Engineer: What is the target?

Analyst: A 2Fe-2S ferredoxin-type domain-containing protein from Marispirochaeta aestuarii, possibly just one domain of it.

Engineer: The target sequence is: MARLTVQPENRSYPLSATVSLLNTLLRNSHPIQHKCGGKTQCGTCRIRILEGSRFLNPVGENELNRLGQENLAAGLRLACQTFAYGDVSIEIPKD

The starting design, a 90-residue minibinder, is: GDDEEEEKKEKMKKKLEAIIKRKIRKAYEEAVKEGGGGEGAEAIYEEALENVEDVAEEFVEDAEDEEDLEEDVKLYVAHLRMIFRNAANS

Predicted complex (target, then binder):
Amino acid sequence: MARLTVQPENRSYPLSATVSLLNTLLRNSHPIQHKCGGKTQCGTCRIRILEGSRFLNPVGENELNRLGQENLAAGLRLACQTFAYGDVSIEIPKD
Amino acid sequence: GDDEEEEKKEKMKKKLEAIIKRKIRKAYEEAVKEGGGGEGAEAIYEEALENVEDVAEEFVEDAEDEEDLEEDVKLYVAHLRMIFRNAANS
């Protein structure tokens, strides 16, 4: 069973490849900002990938437009746009 | 008001669920024909079907317009397709 680990808390949760990382965090009541309305202001569910990037779905056009190449290169993803089929470790940026 | 917008989202969610299920089934069937599949891929396929409602709801809540929805669905199915093809190797 793949697992999602959140640092620095070292909290680990079961991870299904069939739901987003955001869904996984919310199912386990892990705090994360995630207000995504029907506007292009969505981008508050940011996470930083620490390990397991090879198991992630590719970055799509929506995510690229919302984050930009610099943030993606720094390892940021949108939790609501990210799915994984193997073990992943993340941190949730405070900003 | 809120009731009209919520009814509209519920209709879109149900439409999207059907579309996603059809695409998942097609992707799984294609992977099996290509020599993929197996016990791991089948388990993920069944789990994906069980979770489609949650996935559709999240896409409807997050998307700005229909083009965003189409892109989200396309990428999700592509993600699962790759898994179905590669599960025999894991």
């Amino acid at each position: 069973m793949a697992r999602l680990t959140v640092q620095p808390e070292n909290r680990s949760y079961p991870l299904s490849a069939t739901v987003s990382l955001l869904n996984t965090l919310l199912r386990n009541s892990h705090p994360i900002q995630h207000k995504c309305g029907g506007k292009t202001q969505c981008g508050t569910c940011r996470i930083r990938i620490l390990e397991g990037s090879r198991f992630l779905n590719p970055v799509g056009e929506n995510e690229l437009n919302r984050l930009g190449q610099e943030n993606l290169a720094a390892g940021l993803r949108l939790a609501c746009q990210t799915f994984a089929y193997g073990d992943v470790s993340i941190e949730i940026p405070k900003d | 008001g809120d009731d009209e917008e919520e009814e509209k989202k519920e209709k879109m969610k149900k439409k999207l669920e059907a579309i996603i299920k059809r695409k998942i089934r097609k992707a799984y069937e294609e992977a099996v024909k290509e020599g993929g599949g197996g016990e791991g891929a089948e388990a993920i396929y069944e789990e994906a079907l069980e979770n489609v409602e949650d996935v559709a709801e999240e896409f409807v809540e997050d998307a700005e317009d229909e083009e965003d929805l189409e892109e989200d669905v396309k990428l999700y199915v592509a993600h699962l397709r790759m898994i179905f093809r590669n599960a025999a190797n894991s």

Where does it sit?

Analyst: Its second and third helices cover a site that includes the target's loop residues Ser16 to Ser20, Asn57 and Phe83 to Tyr85, and helical residues Arg27, Asn62 and Arg66. Nothing here has been tested experimentally; structures and outcomes alike are model predictions. Each variant makes replacements in the best binder so far, the incumbent, and is compared with it.

Engineer: Does Y76H with M82I improve predicted binding?

Analyst: No, it makes it far worse. In the binder's third helix, Tyr76 packs against target Thr18 and Phe83 and hydrogen-bonds to the Thr18 backbone. The shorter histidine keeps only the Phe83 contact, while Ile82 loses methionine's contact with target Tyr85. Either loss could matter.

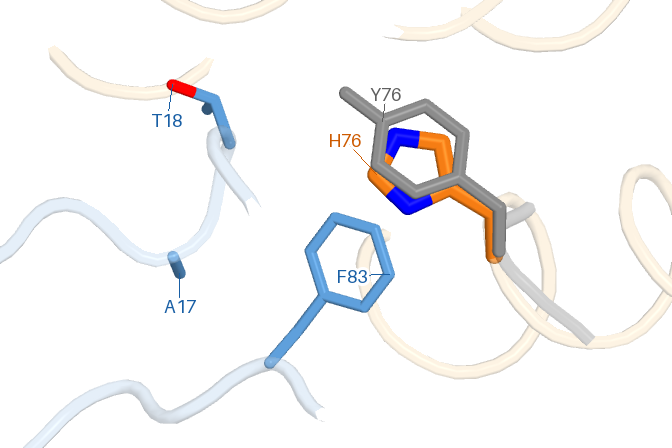
Y76H near target Ala17, Thr18 and Phe83, with the old side chain gray, the new one orange and target residues blue. Throughout, dashed lines are the polar contacts of just the one model drawn; the description keeps to bonds found in a majority of the models.

Engineer: Suppose I say A48R with D62N would impair recognition. True?

Analyst: True, predicted recognition is severely impaired. In the second helix, Ala48 rests against target Thr18 and Asp62 against target Cys80. Arginine may be too bulky for alanine's space, but the variant has no reliable placement, so the cause stays uncertain.

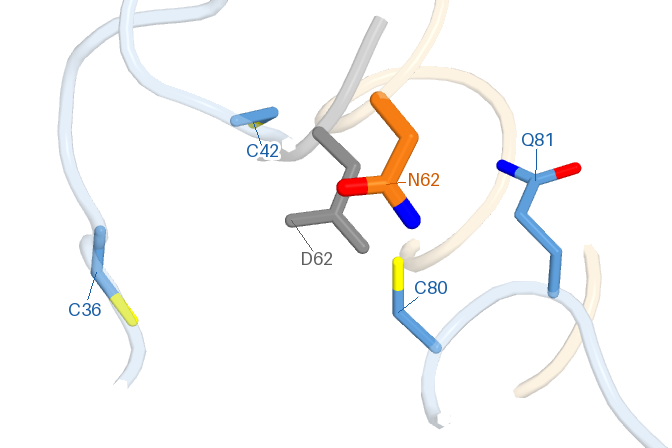
D62N with target Cys36, Cys42, Cys80 and Gln81.

Engineer: Should D54W with F59M count as a predicted gain in binding?

Analyst: No, as a loss. Binder Asp54 forms a salt bridge with target Arg27, which the uncharged tryptophan only grazes. Further along the second helix, methionine fails to maintain Phe59's packing against target Phe83. A charge pair and an aromatic contact disappear together.

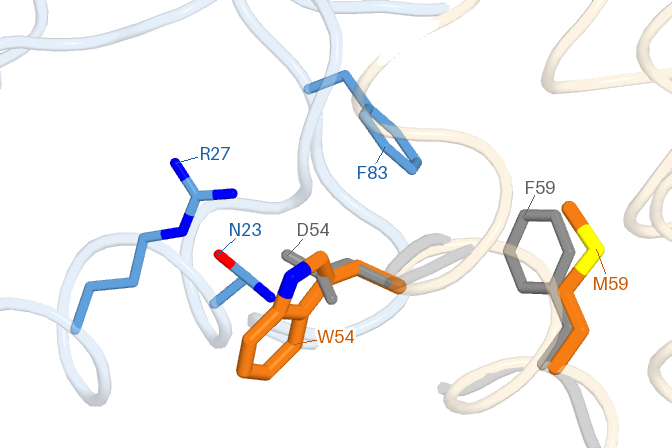
D54W and F59M with target Asn23, Arg27 and Phe83.

Engineer: Does E47H with E61Q improve binding?

Analyst: No, predicted binding is much worse. Binder Glu47 hydrogen-bonds to target Ser16 and packs against Thr18; histidine drops the bond and hardly reaches Thr18. Binder position 61 gains a contact with target Lys35 as glutamine, apparently too little to compensate.

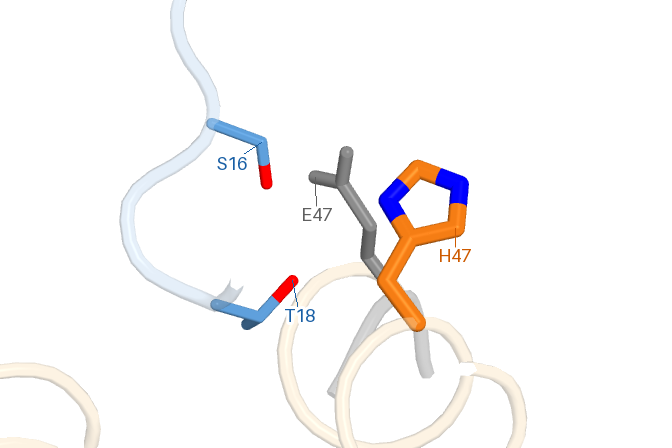
E47H beside target Ser16 and Thr18.

Engineer: Would E47L with D72T impair recognition?

Analyst: Yes, heavily, in the prediction. Leucine cannot make Glu47's hydrogen bond to target Ser16, and threonine replaces the third-helix Asp72, which bonds to target Asn62. With no dependable pose, the new contacts are unknown.

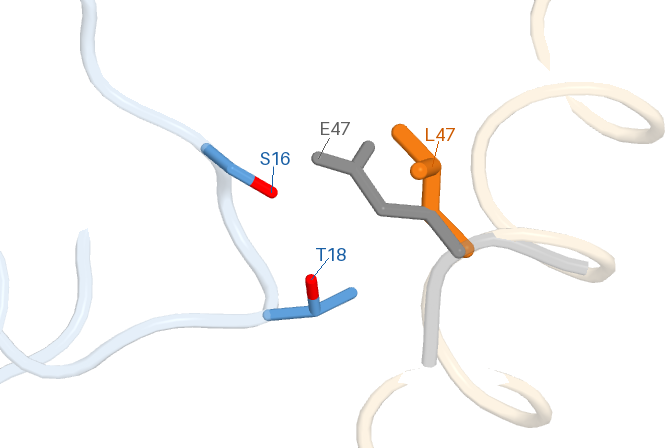
E47L beside target Ser16 and Thr18.

Engineer: Is I44F with H79V a gain-of-binding variant?

Analyst: No, a large loss is predicted, with no trustworthy pose. Binder Ile44 only brushes target Thr18, but His79 bonds to the target's Ala17 backbone and lies against Asn57, Phe83 and Ala84. Valine may be too small for that space, though phenylalanine at 44 could also interfere.

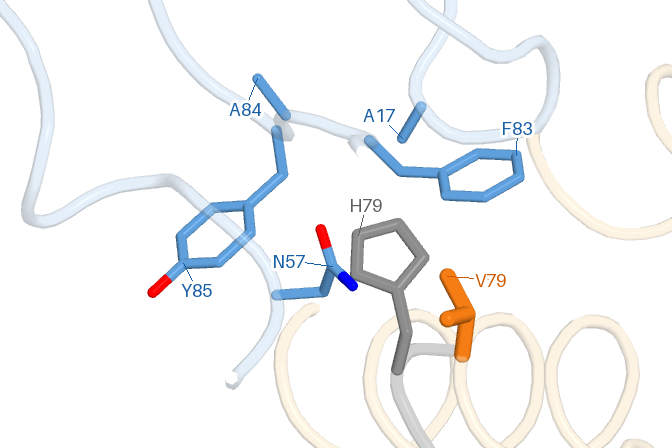
H79V among target Ala17, Asn57, Phe83, Ala84 and Tyr85.

Engineer: Does E61D with L75N improve binding?

Analyst: Yes, predicted binding improves. In the third helix, Leu75 simply rests on target Gly60, whereas asparagine hydrogen-bonds to target Asn57 and the Pro58 backbone. An amide plausibly suits this loop's polar groups, although binder Asp61, now brushing target Lys39 and Gln41, may contribute. Both replacements enter the incumbent.

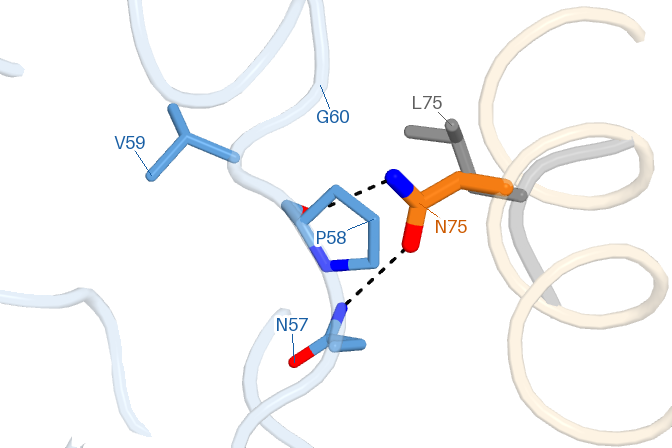
L75N beside target Asn57, Pro58, Val59 and Gly60.

Engineer: I83V with N86I would impair recognition. True?

Analyst: Not true; predicted recognition improves. Near the end of the third helix, Val83 keeps isoleucine's contact with target Tyr85 and adds target Ala17. Ile86 packs against the Tyr85 ring, which asparagine hardly reached, and binder Leu80 now meets target Thr18. This suggests a snugger nonpolar fit, and both replacements are carried forward.

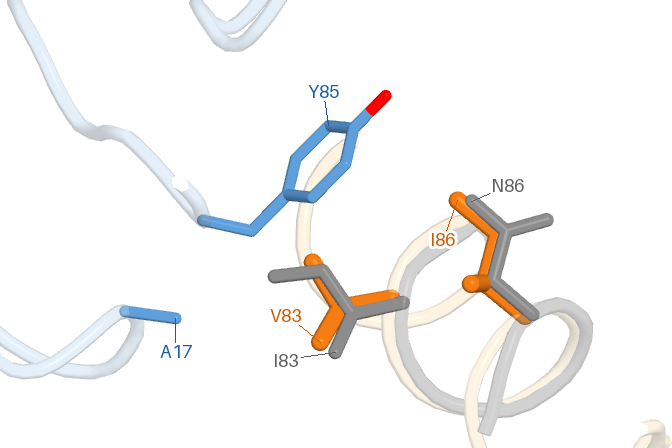
I83V and N86I with target Ala17 and Tyr85.

Engineer: Should V83I with I86M be considered a gain?

Analyst: No, it is predicted to lose binding. Both new side chains still touch target Tyr85, but Ile83 gives up target Ala17, and binder His79 loses target Ala84. The extra carbon at 83 may hold the helix less closely against the target.

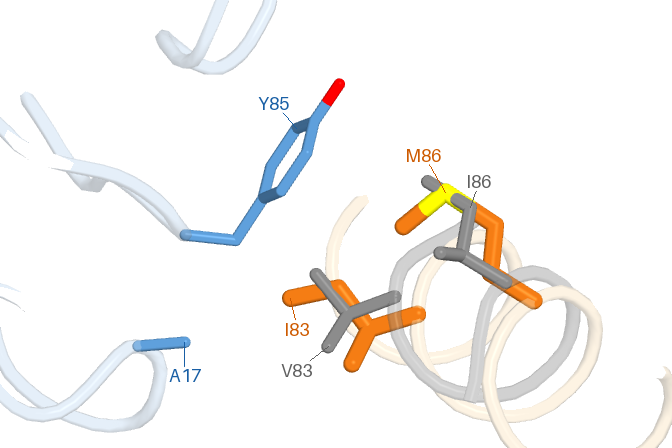
V83I and I86M with target Ala17 and Tyr85.

Engineer: Does V55I with Y76R improve binding?

Analyst: No, the prediction is far worse and gives no credible pose. Binder Val55 only skims target Thr18 and Val19, and isoleucine is a modest change. The likelier cause is swapping Tyr76's ring for a flexible, charged chain between target Thr18 and Phe83.

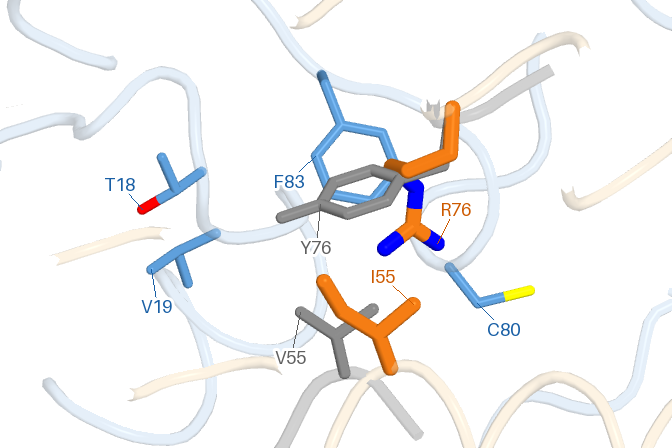
Y76R and V55I with target Thr18, Val19, Cys80 and Phe83.

Engineer: Would D68E with H79F impair recognition?

Analyst: No, recognition is predicted to improve. Binder Glu68 preserves aspartate's contacts with target Asn62 and its salt bridge to Arg66. Phe79 gives up histidine's backbone hydrogen bond but packs against target Ala17, Asn57, Phe83, Ala84 and Tyr85. That broader packing probably outweighs the lost bond, and the loss of binder Asn75's hydrogen bonds too. Both replacements join the incumbent.

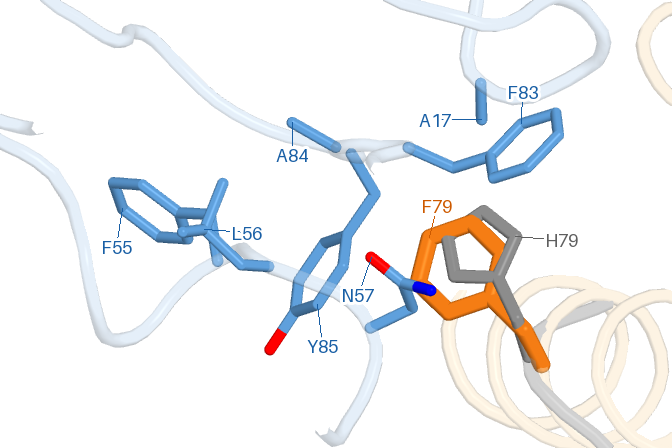
H79F among target Ala17, Asn57, Phe83, Ala84 and Tyr85.

Engineer: Is Y76F with V83A a gain-of-binding variant?

Analyst: No, predicted binding falls sharply. Binder Phe76 still packs against target Thr18 and Phe83, but lacks the hydroxyl that bonds to the Thr18 backbone. Binder Ala83 keeps target Tyr85 and loses Ala17. Binder Asn75 regains its hydrogen bonds without rescuing the variant. The hydroxyl looks important, though this pair doesn't isolate it.

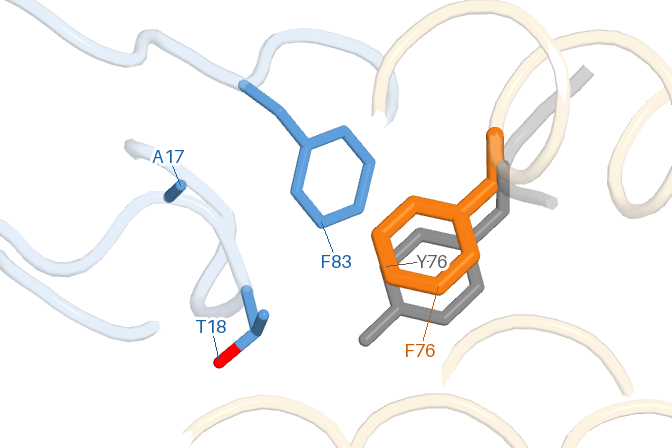
Y76F beside target Ala17, Thr18 and Phe83.

Engineer: Does D72Y with F79L improve binding?

Analyst: No, it is expected to be much worse. Binder Asp72 now hydrogen-bonds to target Asn62 and Gln81, while tyrosine merely leans on Gln81. Leu79 loses target Ala17 and Ala84, suggesting that a nonpolar side chain there also needs a ring's breadth.

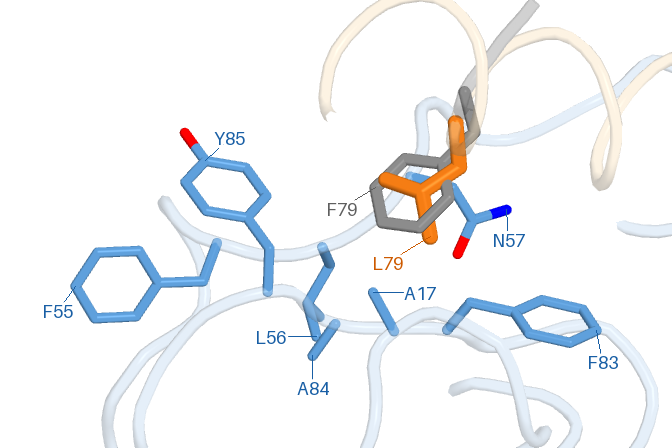
F79L among target Ala17, Asn57, Phe83, Ala84 and Tyr85.

Engineer: Y76T with L80H would impair recognition. True?

Analyst: True, and the predicted damage is large. Binder Thr76 has a hydroxyl but makes no lasting target contact, presumably because it is too short. One turn along, the more polar His80 scarcely touches target Thr18, where leucine packed.

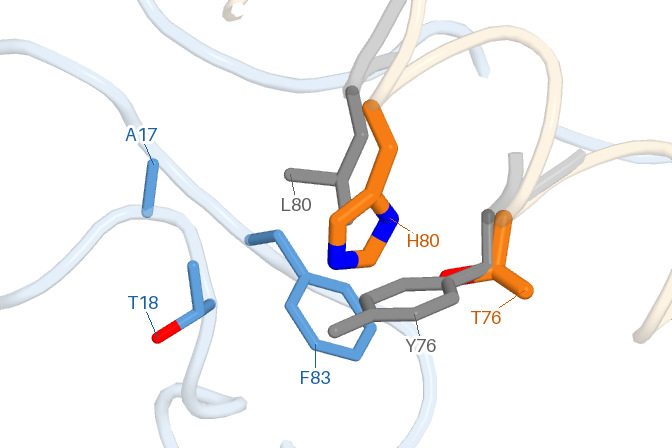
Y76T and L80H with target Ala17, Thr18 and Phe83.

Engineer: Should A48V with F79E count as a gain?

Analyst: No, as a large predicted loss, with no reliable placement. Glutamate would put a charge in the largely nonpolar space that binder Phe79 fills, and valine may crowd target Thr18 where Ala48 fits. Both explanations are inferences.

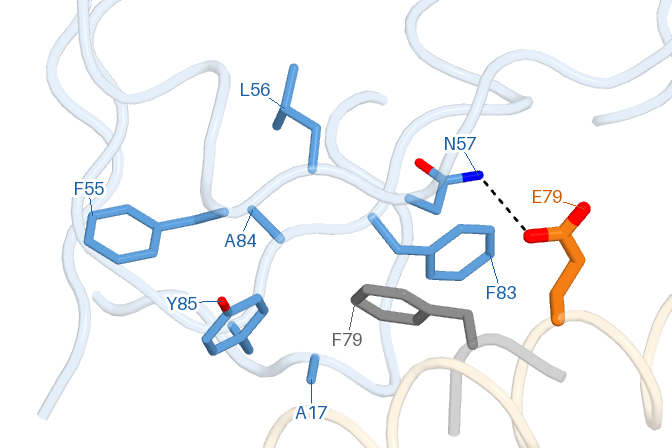
F79E among target Ala17, Asn57, Phe83, Ala84 and Tyr85.

Engineer: Does E47K with D62P improve binding?

Analyst: No, modelled binding worsens. Binder Lys47 keeps target Thr18 but loses the bond to Ser16. Proline, which tends to disrupt helices, loses binder Asp62's packing against target Cys80 and its backbone hydrogen bond to Arg66. The pose shifts, and binder Glu68 parts from target Asn62.

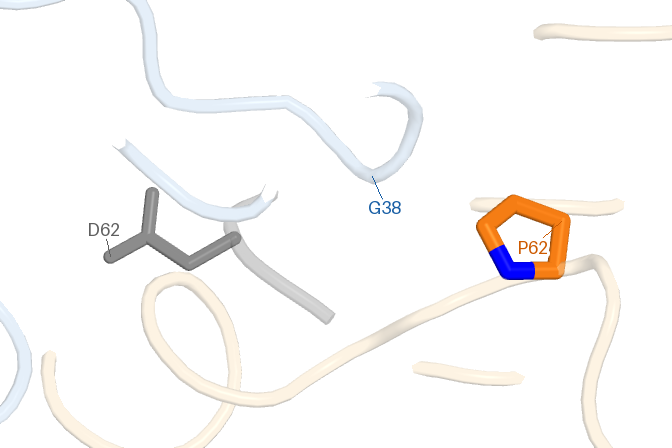
D62P near target Gly38, with the old binder laid onto the new pose.

Engineer: Would N51L with D72T impair recognition?

Analyst: Yes, the prediction is worse. In the second helix, Asn51 hydrogen-bonds to target Thr18 and Arg27 and packs against Val19; leucine only grazes them. Binder Thr72 keeps the bonds to target Asn62 and Gln81, so losing the amide at 51 is the likelier cause.

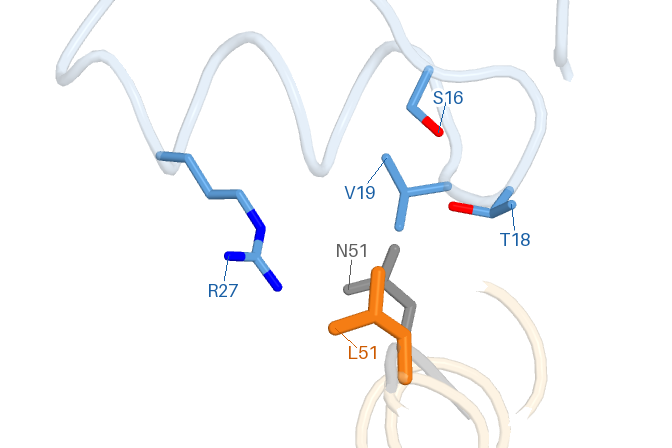
N51L with target Ser16, Thr18, Val19 and Arg27.

Engineer: Is F84M with I86M a gain-of-binding variant?

Analyst: No, predicted binding is roughly neutral. Binder position 84 makes no lasting target contact with either side chain, and Met86 packs against target Tyr85 as isoleucine does. Target Ala17 trades its contact with binder Val83 for one with Leu80. This hints that V83I caused the earlier decline alongside I86M. The incumbent stays.

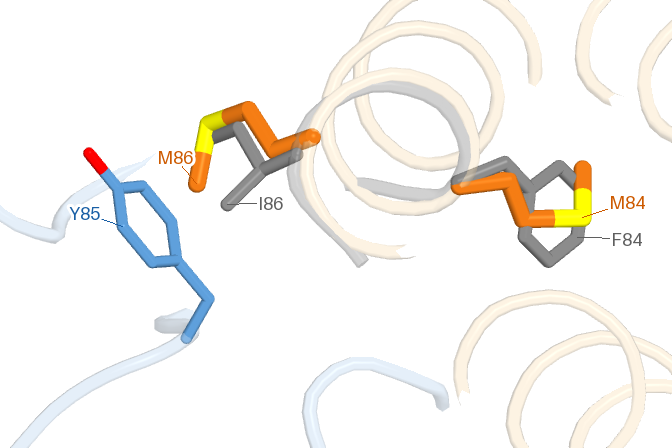
I86M and F84M with target Tyr85.

Engineer: Which design is best overall?

Analyst: The incumbent carrying E61D, D68E, L75N, H79F, I83V and N86I. Its predicted binding is far better than the starting design's, and its interface is modelled with confidence.

Its sequence is: GDDEEEEKKEKMKKKLEAIIKRKIRKAYEEAVKEGGGGEGAEAIYEEALENVEDVAEEFVDDAEDEEELEEDVKNYVAFLRMVFRIAANS

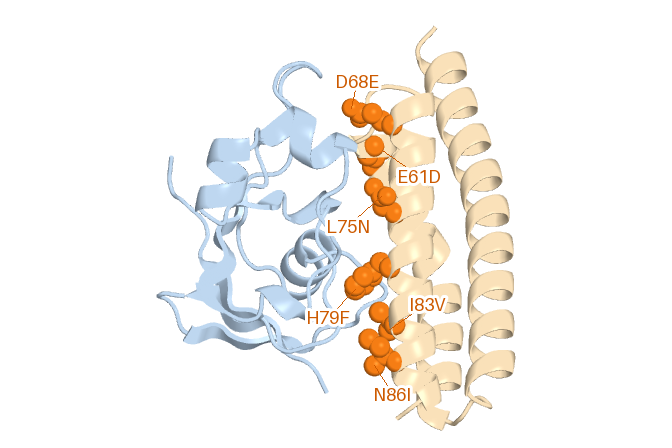
The final complex, with the target pale blue, the binder pale orange and side chains that differ from the start as orange spheres.

Engineer: So what does this target want from a binder?

Analyst: The predictions favor close packing by the third helix, flanked by polar contacts, though paired replacements leave individual contributions uncertain. Binder position 76 appears to need tyrosine, with a ring against target Thr18 and Phe83 and a hydroxyl reaching the Thr18 backbone. Phenylalanine suits 79. Leu80, a compact Val83 and a nonpolar residue at 86 extend the packing across target Thr18, Ala17 and Tyr85.

On the second helix, the predictions favor binder Glu47 for target Ser16, a small Ala48 against Thr18, Asn51 for Thr18 and Arg27, Asp54 for Arg27, and an aromatic Phe59 against Phe83. Facing target Asn62, Arg66 and Gln81, they favor an acidic residue at binder position 68 and a small hydrogen-bonding one at 72. Asn75 arrives with a predicted gain, but its bonds don't persist in the final design.

They argue against removing the ring or hydroxyl at binder position 76, a small or charged residue at 79, extra bulk at 48, proline at 62, and giving up the polar contacts at 47, 51 and 54.